A protein surface that mixes exposed hydrocarbon with charged side chains poses a double problem: a binder has to cover the greasy part without stranding a charge away from water. The target here, Stage V sporulation protein S from a Chloroflexia bacterium, presented such a surface where a helix lay alongside strands.

Target sequence: MQEIIREDDLRSGAADEYVDGSALQGQRLLDAPILVAEEPVGVQILKVSARSQPSMLAGAIAGVLRSGDIAQLQAIGAGAVNQAVKAIATARTYLEDDDIDLMCLPAFTQVELEGKQRTAISIRVEQF

Starting binder, a 65-residue minibinder: MSEEEEEEIEEMRRAFEEAIEDFREEMDSSIGDPRGRRAFYRFFKSFAAVLGDERAAELVEEMED

Backbone model:
């Protein structure tokens, strides 16, 4: 048999392209019972405006967290900031019986709005 | 432009401070769980730091006492 391999020839024995140093791909030799400890956490973007209803936004936040995902709020302008804060507080109330604690990490970000860059607040909300 | 951005950030500070005061008014009746309250104080501190809002930071520290 001729080894016509143009890739990394450091692999001895098999024509497996991604064997050495690979994380899960290199672990395909452990194919028998693969225990998937958890799926990748999804991030759900929630856009906040000054007209957002805090109770409805809180419901969306709670739903995202109950699914095991992360809610990323994006607030443009002072009114949206106010609504986002109120929504997070309300979401905590919704999750009180679920024994879910919230971790909220705010940061400045830039978003494009109507062709212009606007400074916005991003709030990463996740359970811990 | 930078003047407009500074003005917008200042409006955000005032809106954030207003939300803190609203939260304070509701604290005894709306959020009774000590762990939940500490999580919001932590969030408020982080948000105040992001906005560079020393007034908000002082408000939050007073609430923790």
């Amino acid at each position: 048999m001729q080894e016509i391999i143009r890739e990394d020839d450091l692999r001895s024995g098999a024509a497996d392209e991604y064997v050495d140093g690979s994380a899960l791909q290199g672990q395909r030799l452990l194919d028998a019972p693969i225990l998937v400890a958890e799926e990748p956490v999804g991030v759900q973007i929630l856009k906040v405006s000054a007209r957002s209803q805090p109770s409805m936004l809180a419901g969306a936040i709670a739903g995202v967290l109950r699914s095991g995902d992360i809610a990323q709020l994006q607030a443009i302008g002072a009114g949206a900031v106010n609504q986002a804060v109120k929504a997070i507080a309300t979401a905590r109330t919704y999750l009180e019986d679920d024994d879910i604690d919230l971790m909220c990490l705010p940061a400045f970000t830039q978003v494009e709005l109507e062709g212009k860059q606007r400074t916005a607040i991003s709030i990463r909300v996740e359970q811990f | 432009m930078s003047e407009e951005e500074e003005e917008e950030i200042e409006e955000m500070r005032r809106a954030f401070e207003e939300a803190i005061e609203d939260f304070r008014e509701e604290m005894d009746s709306s959020i009774g769980d000590p762990r939940g309250r500490r999580a919001f104080y932590r969030f408020f501190k982080s948000f105040a730091a992001v906005l560079g809002d020393e007034r908000a930071a002082e408000l939050v520290e007073e609430m923790e006492d």

Every structure and binding outcome described here was computed, not measured. The binder met the target mainly through two helices. Each design added substitutions to the template, meaning the best design up to that point.

## Design 1: position 12

The first substitution was M to R at position 12, in helix 1, where methionine rested against target G77, V81 and I121. It appeared severely detrimental to predicted binding. No reliable pose emerged, probably because a nonpolar patch could not repay the cost of pulling arginine's charge out of water. The starting design remained the template.

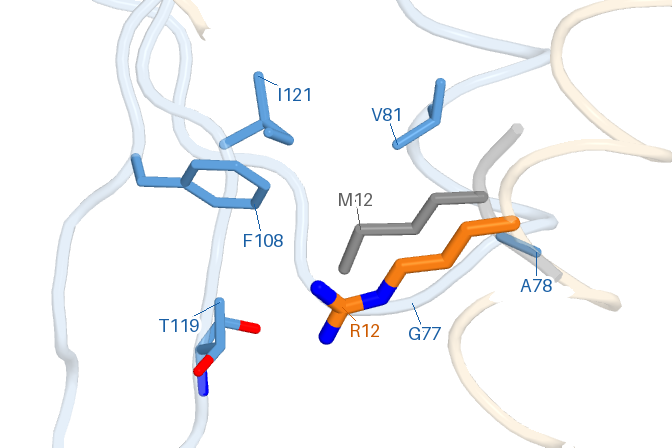
M to R at position 12, laid onto the earlier pose near target G77, V81 and I121, with the old side chain gray, the new one orange and target residues blue. These views use one predicted model apiece and draw its polar contacts as dashes; the text goes by what most predictions agree on, which may be fewer bonds.

## Design 2: positions 36 and 47

Helix 2 received G to L at position 36, which grazed target R92, and F to G at position 47, which covered target V81, V85, P106 and I121. The variant was predicted to leave the binder far less able to bind, and was dropped. Its placement was uncertain. Removing the ring plausibly left a cavity, though the added leucine may also have interfered.

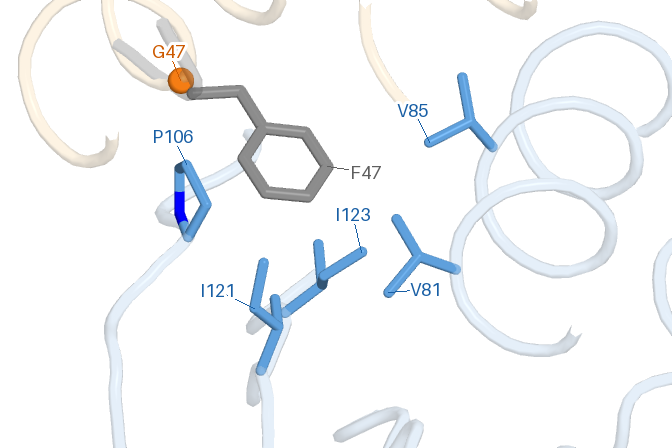
F to G at position 47, with target V81, V85, P106 and I121.

## Design 3: position 15

A to D at position 15 replaced a helix 1 alanine that touched target A78 and made a backbone hydrogen bond to target N82. The computed verdict was a large loss in affinity, so alanine stayed. No convincing complex formed, suggesting that this close approach had little room for a larger, charged group.

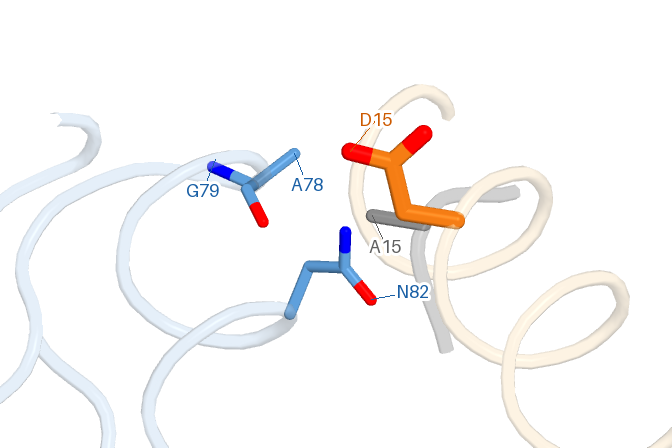
A to D at position 15, with target A78, G79 and N82.

## Design 4: position 11

E to A at position 11 shortened a helix 1 side chain that only brushed target A78. With it, the binder was expected to bind more avidly, and this became the template. Alanine was just as peripheral, while binder F47 gained contact with target I123 and binder D33 came near the like-charged target E96. These shifts did not clearly explain the gain; alanine's preference for helices may have contributed.

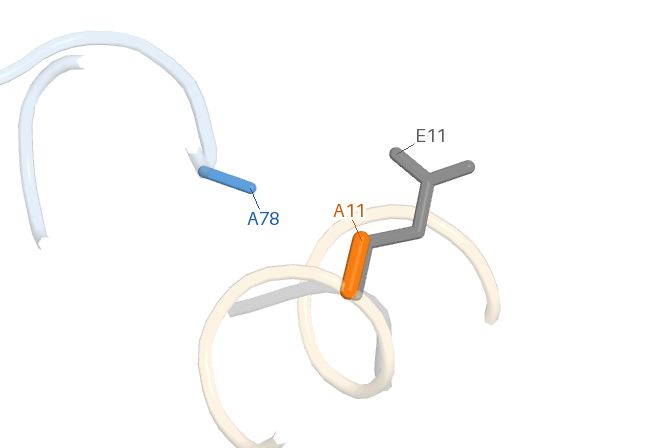
E to A at position 11, with target A78.

## Design 5: positions 16 and 47

F to L at position 16, in helix 1, accompanied F to Y at position 47. Both rings had touched target V85, and F47 also met target V81, P106, I121 and I123. When the pair entered the template, predicted binding declined, and neither was kept.

L16 had no lasting target contact, and Y47 lost V85 and I123. Among other shifts, binder E8 lost its salt bridge to target R118. A shorter side chain or an added hydroxyl may have changed how the helices sat.

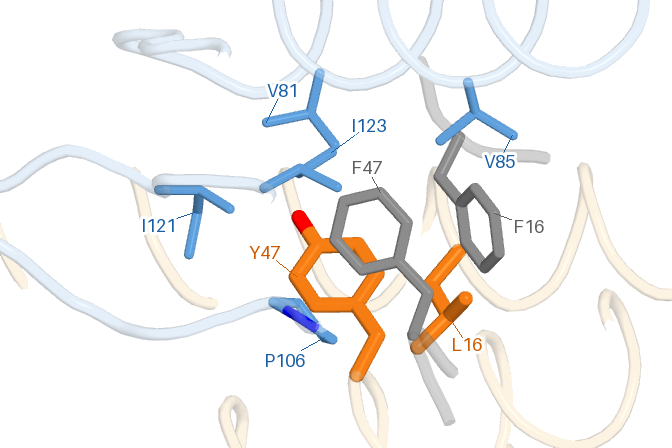
F to L at position 16 and F to Y at position 47, with target V81, V85 and P106.

## Design 6: positions 43 and 47

Helix 2 took F to M at position 43, which lay against target I88, C104, P106 and I123, and F to V at position 47, over the adjoining nonpolar patch. The pair appeared highly detrimental to modelled binding and was discarded. The binder found no dependable pose, perhaps because losing both rings left too much space unfilled.

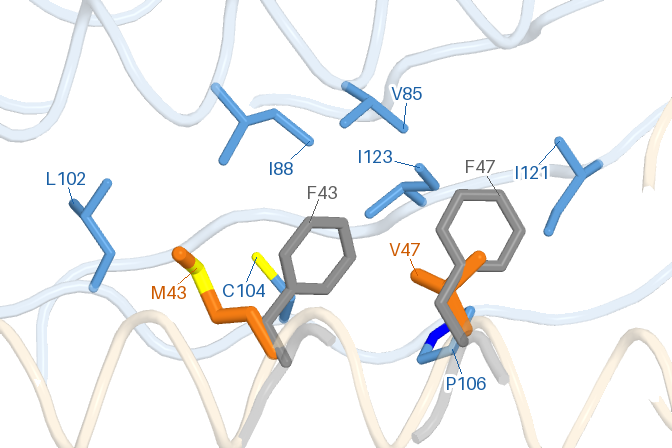
F to M at position 43 and F to V at position 47, with target I88, P106 and I123.

## Design 7: positions 15 and 19

A to D at position 15, beside target A78, returned with A to L at position 19, a helix 1 site touching target N82 and V85. The variant was predicted to be much less able to bind and was set aside. It had no trustworthy pose. Aspartate alone had already done similar harm, so leucine's effect could not be read.

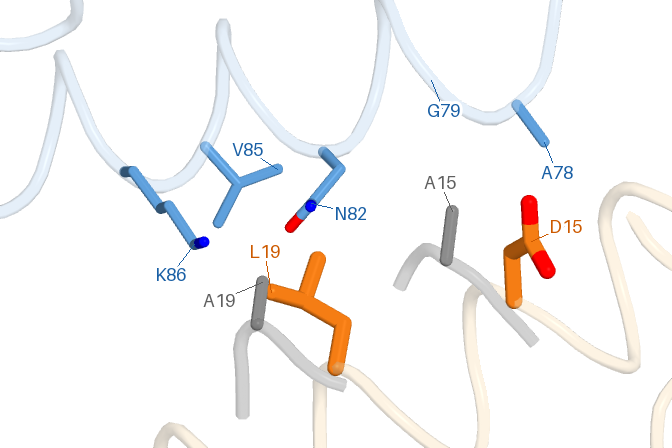
A to D at position 15 and A to L at position 19, with target A78, N82 and V85.

## Design 8: position 5

E to R at position 5 reversed the charge of a helix 1 residue hydrogen-bonded to target T119. Assessed against the target, it showed a steep loss in predicted affinity, so glutamate stayed. The binding geometry was unresolved. Arginine's side chain donates hydrogen bonds whereas glutamate's accepts them, so it probably could not preserve that link.

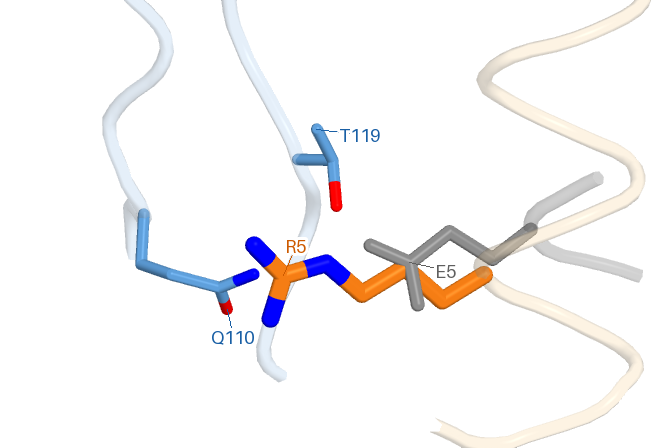
E to R at position 5, with target Q110 and T119.

## Design 9: position 12

M to R at position 12 was repeated on the template carrying A11, where methionine still met target G77, V81 and I121. With it, the binder was expected to bind far less avidly, and the template stood. Again no credible pose formed, consistent with a penalty for burying charge.

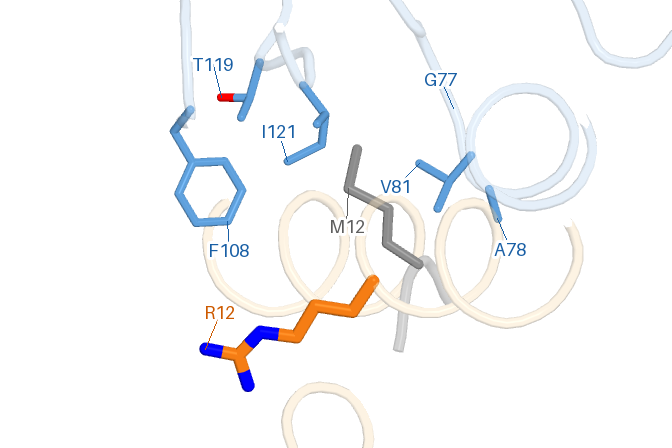
M to R at position 12, laid onto the earlier pose near target G77, V81 and I121.

## Design 10: positions 12 and 47

M to N at position 12 and F to L at position 47 altered two residues whose contacts included target V81 and I121. When both were introduced, computed binding fell sharply, and the design was rejected. It could not be placed with confidence. Short, polar asparagine seemed a poor match for this patch, but the pairing hid each substitution's share.

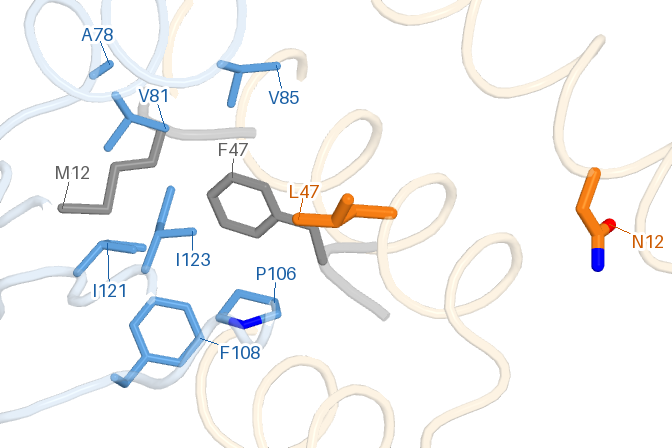
M to N at position 12 and F to L at position 47, with target V81, P106 and I121.

## Design 11: position 18

E to W at position 18 changed a helix 1 residue that skimmed target N82. It appeared strongly detrimental to predicted binding and was not retained. No clear pose resulted. The faint original contact did not explain so large an effect, though tryptophan's bulk may have crowded the interface.

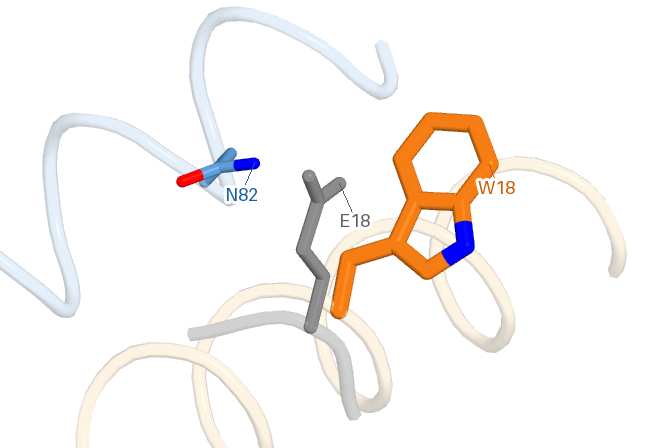
E to W at position 18, with target N82.

## Design 12: positions 33 and 39

D to S at position 33, a loop site near target E96, came with A to S at position 39, in helix 2 at the edge of target L102. The variant was predicted to leave the binder better able to bind, and became the template.

The serines made only light contact with those same neighbors, and binder D22 lost its packing against target K86. Relief of repulsion between two carboxylates was a plausible cause of the gain, although neither substitution was tested alone.

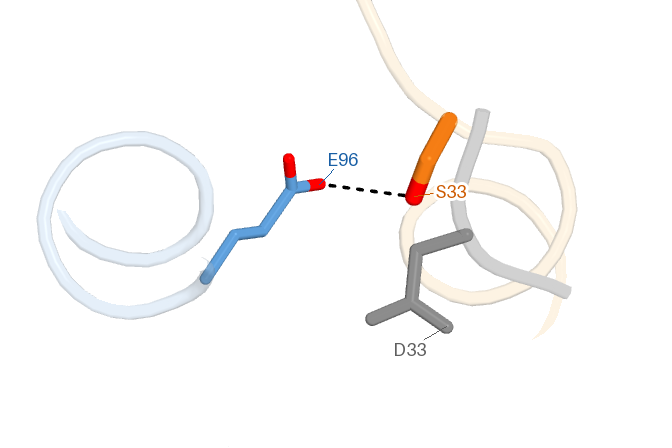
D to S at position 33, with target E96.

## Design 13: positions 12 and 36

M to L at position 12, then touching target G77, A78, V81 and I121, was paired with G to S at position 36, close to target R92. The computed result was a large loss in affinity, and both were dropped. No reliable complex emerged. Branched leucine may have fitted less well than flexible methionine, or position 36 may have lacked room for a side chain.

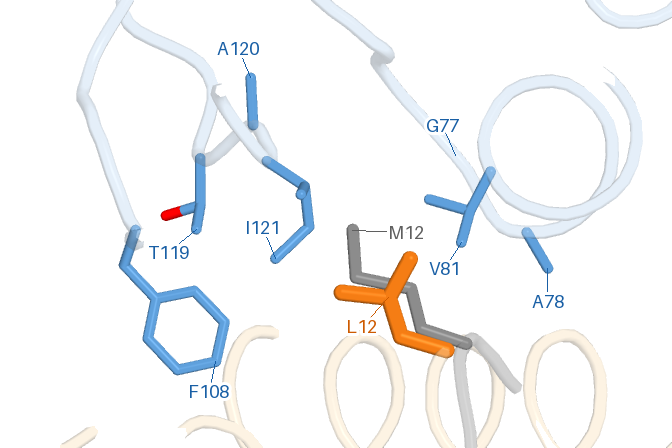
M to L at position 12, with target G77, A78, V81 and I121.

## Design 14: positions 19 and 40

A to Q at position 19, against target V85, joined F to S at position 40, whose helix 2 ring lay on target I88, A89 and R92. With these, the binder was expected to bind much less avidly, leaving the template unchanged. The pose was indeterminate. Crowding at the first site or lost nonpolar coverage at the second could have been responsible.

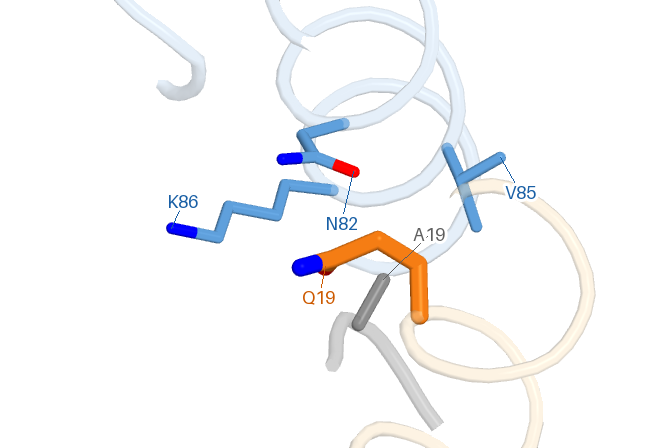
A to Q at position 19, with target N82, V85 and K86.

## Design 15: positions 47 and 65

F to L at position 47 was combined with D to Q at position 65. The ring had contacted target V81, V85, P106, I121 and I123, whereas the terminal aspartate had no consistent target partner. When these entered the template, predicted binding improved greatly, and both were carried forward.

L47 kept only P106 and I121, and Q65 made no stable contact, so the contacts did not explain the gain. Leucine may have seated more easily, or removing a negative charge may have helped. The result also suggested that asparagine had been the main liability in design 10.

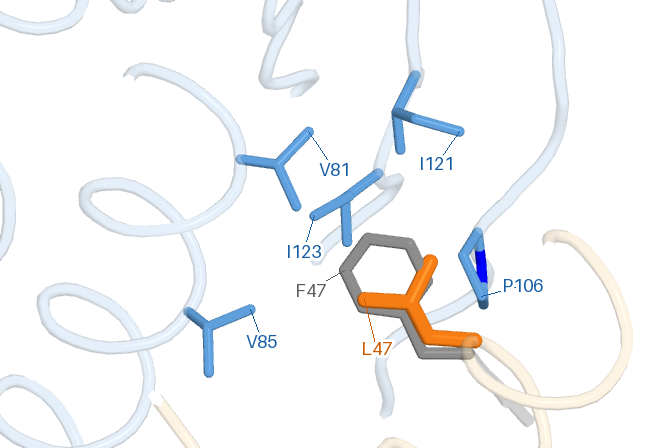
F to L at position 47, with target V81, V85, P106 and I121.

## Design 16: positions 15 and 32

A to G at position 15, against target A78 and N82, came with G to T at position 32, a loop residue grazing target E96. The pair appeared detrimental to modelled binding and was not adopted. G15 kept the backbone hydrogen bond to N82, but both it and binder M12 lost A78, possibly for want of alanine's methyl group. T32 remained peripheral.

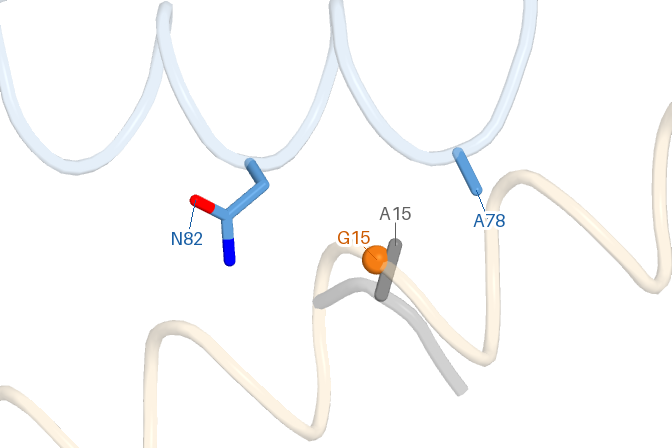
A to G at position 15, with target A78 and N82.

## Design 17: positions 8 and 36

E to I at position 8, a helix 1 residue salt-bridged to target R118, accompanied G to A at position 36, which lightly touched target R92 and D101. The variant was predicted to be far less able to bind and was discarded. It had no well-defined pose. Isoleucine could not form the ion pair, but crowding at position 36 was another possible cause.

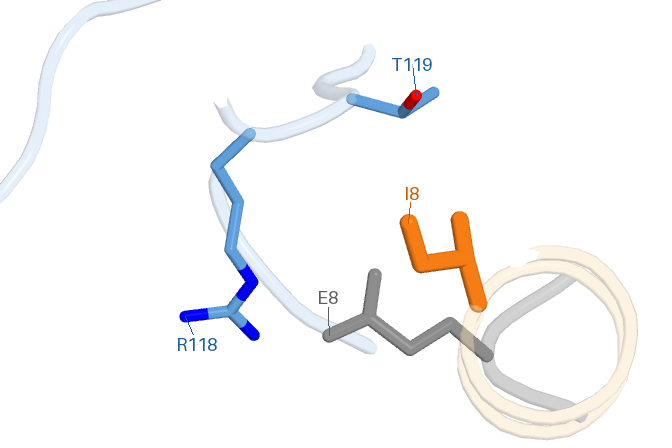
E to I at position 8, laid onto the earlier pose near target R118 and T119.

## Design 18: position 15

A to G at position 15 was made alone, removing the methyl group that faced target A78. The computed outcome was a loss in affinity, so alanine was retained. The backbone hydrogen bond to target N82 survived, but binder positions 12 and 15 again lost A78. Glycine thus sufficed for a decline, probably through lost packing or a more flexible helix.

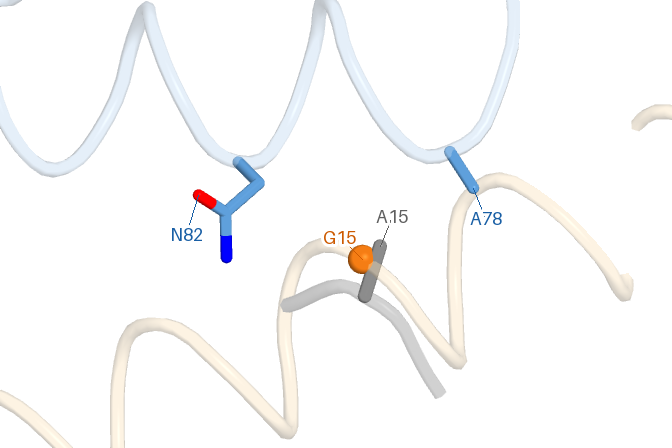
A to G at position 15, with target A78 and N82.

## What the predictions favored

The best design overall was design 15, predicted to bind far better than the start. It carried E to A at position 11, D to S at position 33, A to S at position 39, F to L at position 47 and D to Q at position 65.

Final sequence: MSEEEEEEIEAMRRAFEEAIEDFREEMDSSIGSPRGRRSFYRFFKSLAAVLGDERAAELVEEMEQ

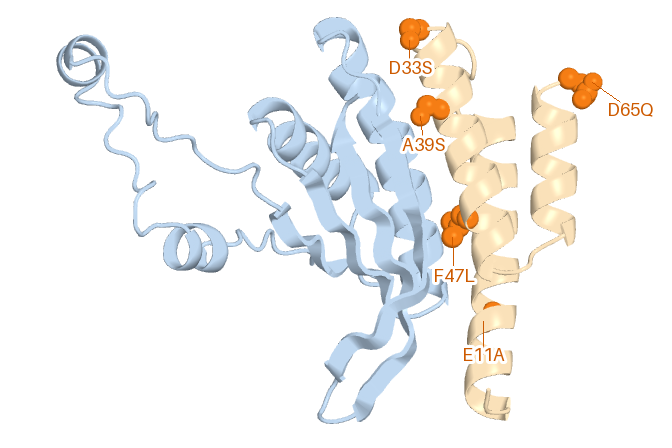
The final complex, with the target pale blue, the binder pale orange and side chains that differ from the start as orange spheres.

The predictions favored a nonpolar core with side chains sized to their sites. On binder helix 1, that meant flexible methionine at position 12 against target G77, A78 and V81, small alanines at 15 and 19, and F16 on target V85. On helix 2, F40 and F43 flanked target I88, while leucine at 47, favored together with Q65, met target P106 and I121. Binder I9, V50 and L51 covered target F108.

Around that core, the favored design had complementary polar groups: binder E5 with target T119, E8 with target R118, D22 with target K86 and R35 with target D101. In the confidently modelled final complex, binder S33 also hydrogen-bonded to target D101, and binder S39 to the backbone of target L102.

The predictions argued most directly against arginine at binder positions 5 and 12, aspartate or glycine at 15, and tryptophan at 18. Paired substitutions suggested, less firmly, keeping binder E8 and G36, avoiding an acidic residue near target E96, and not cutting the large hydrophobic side chains of helix 2 down to small ones.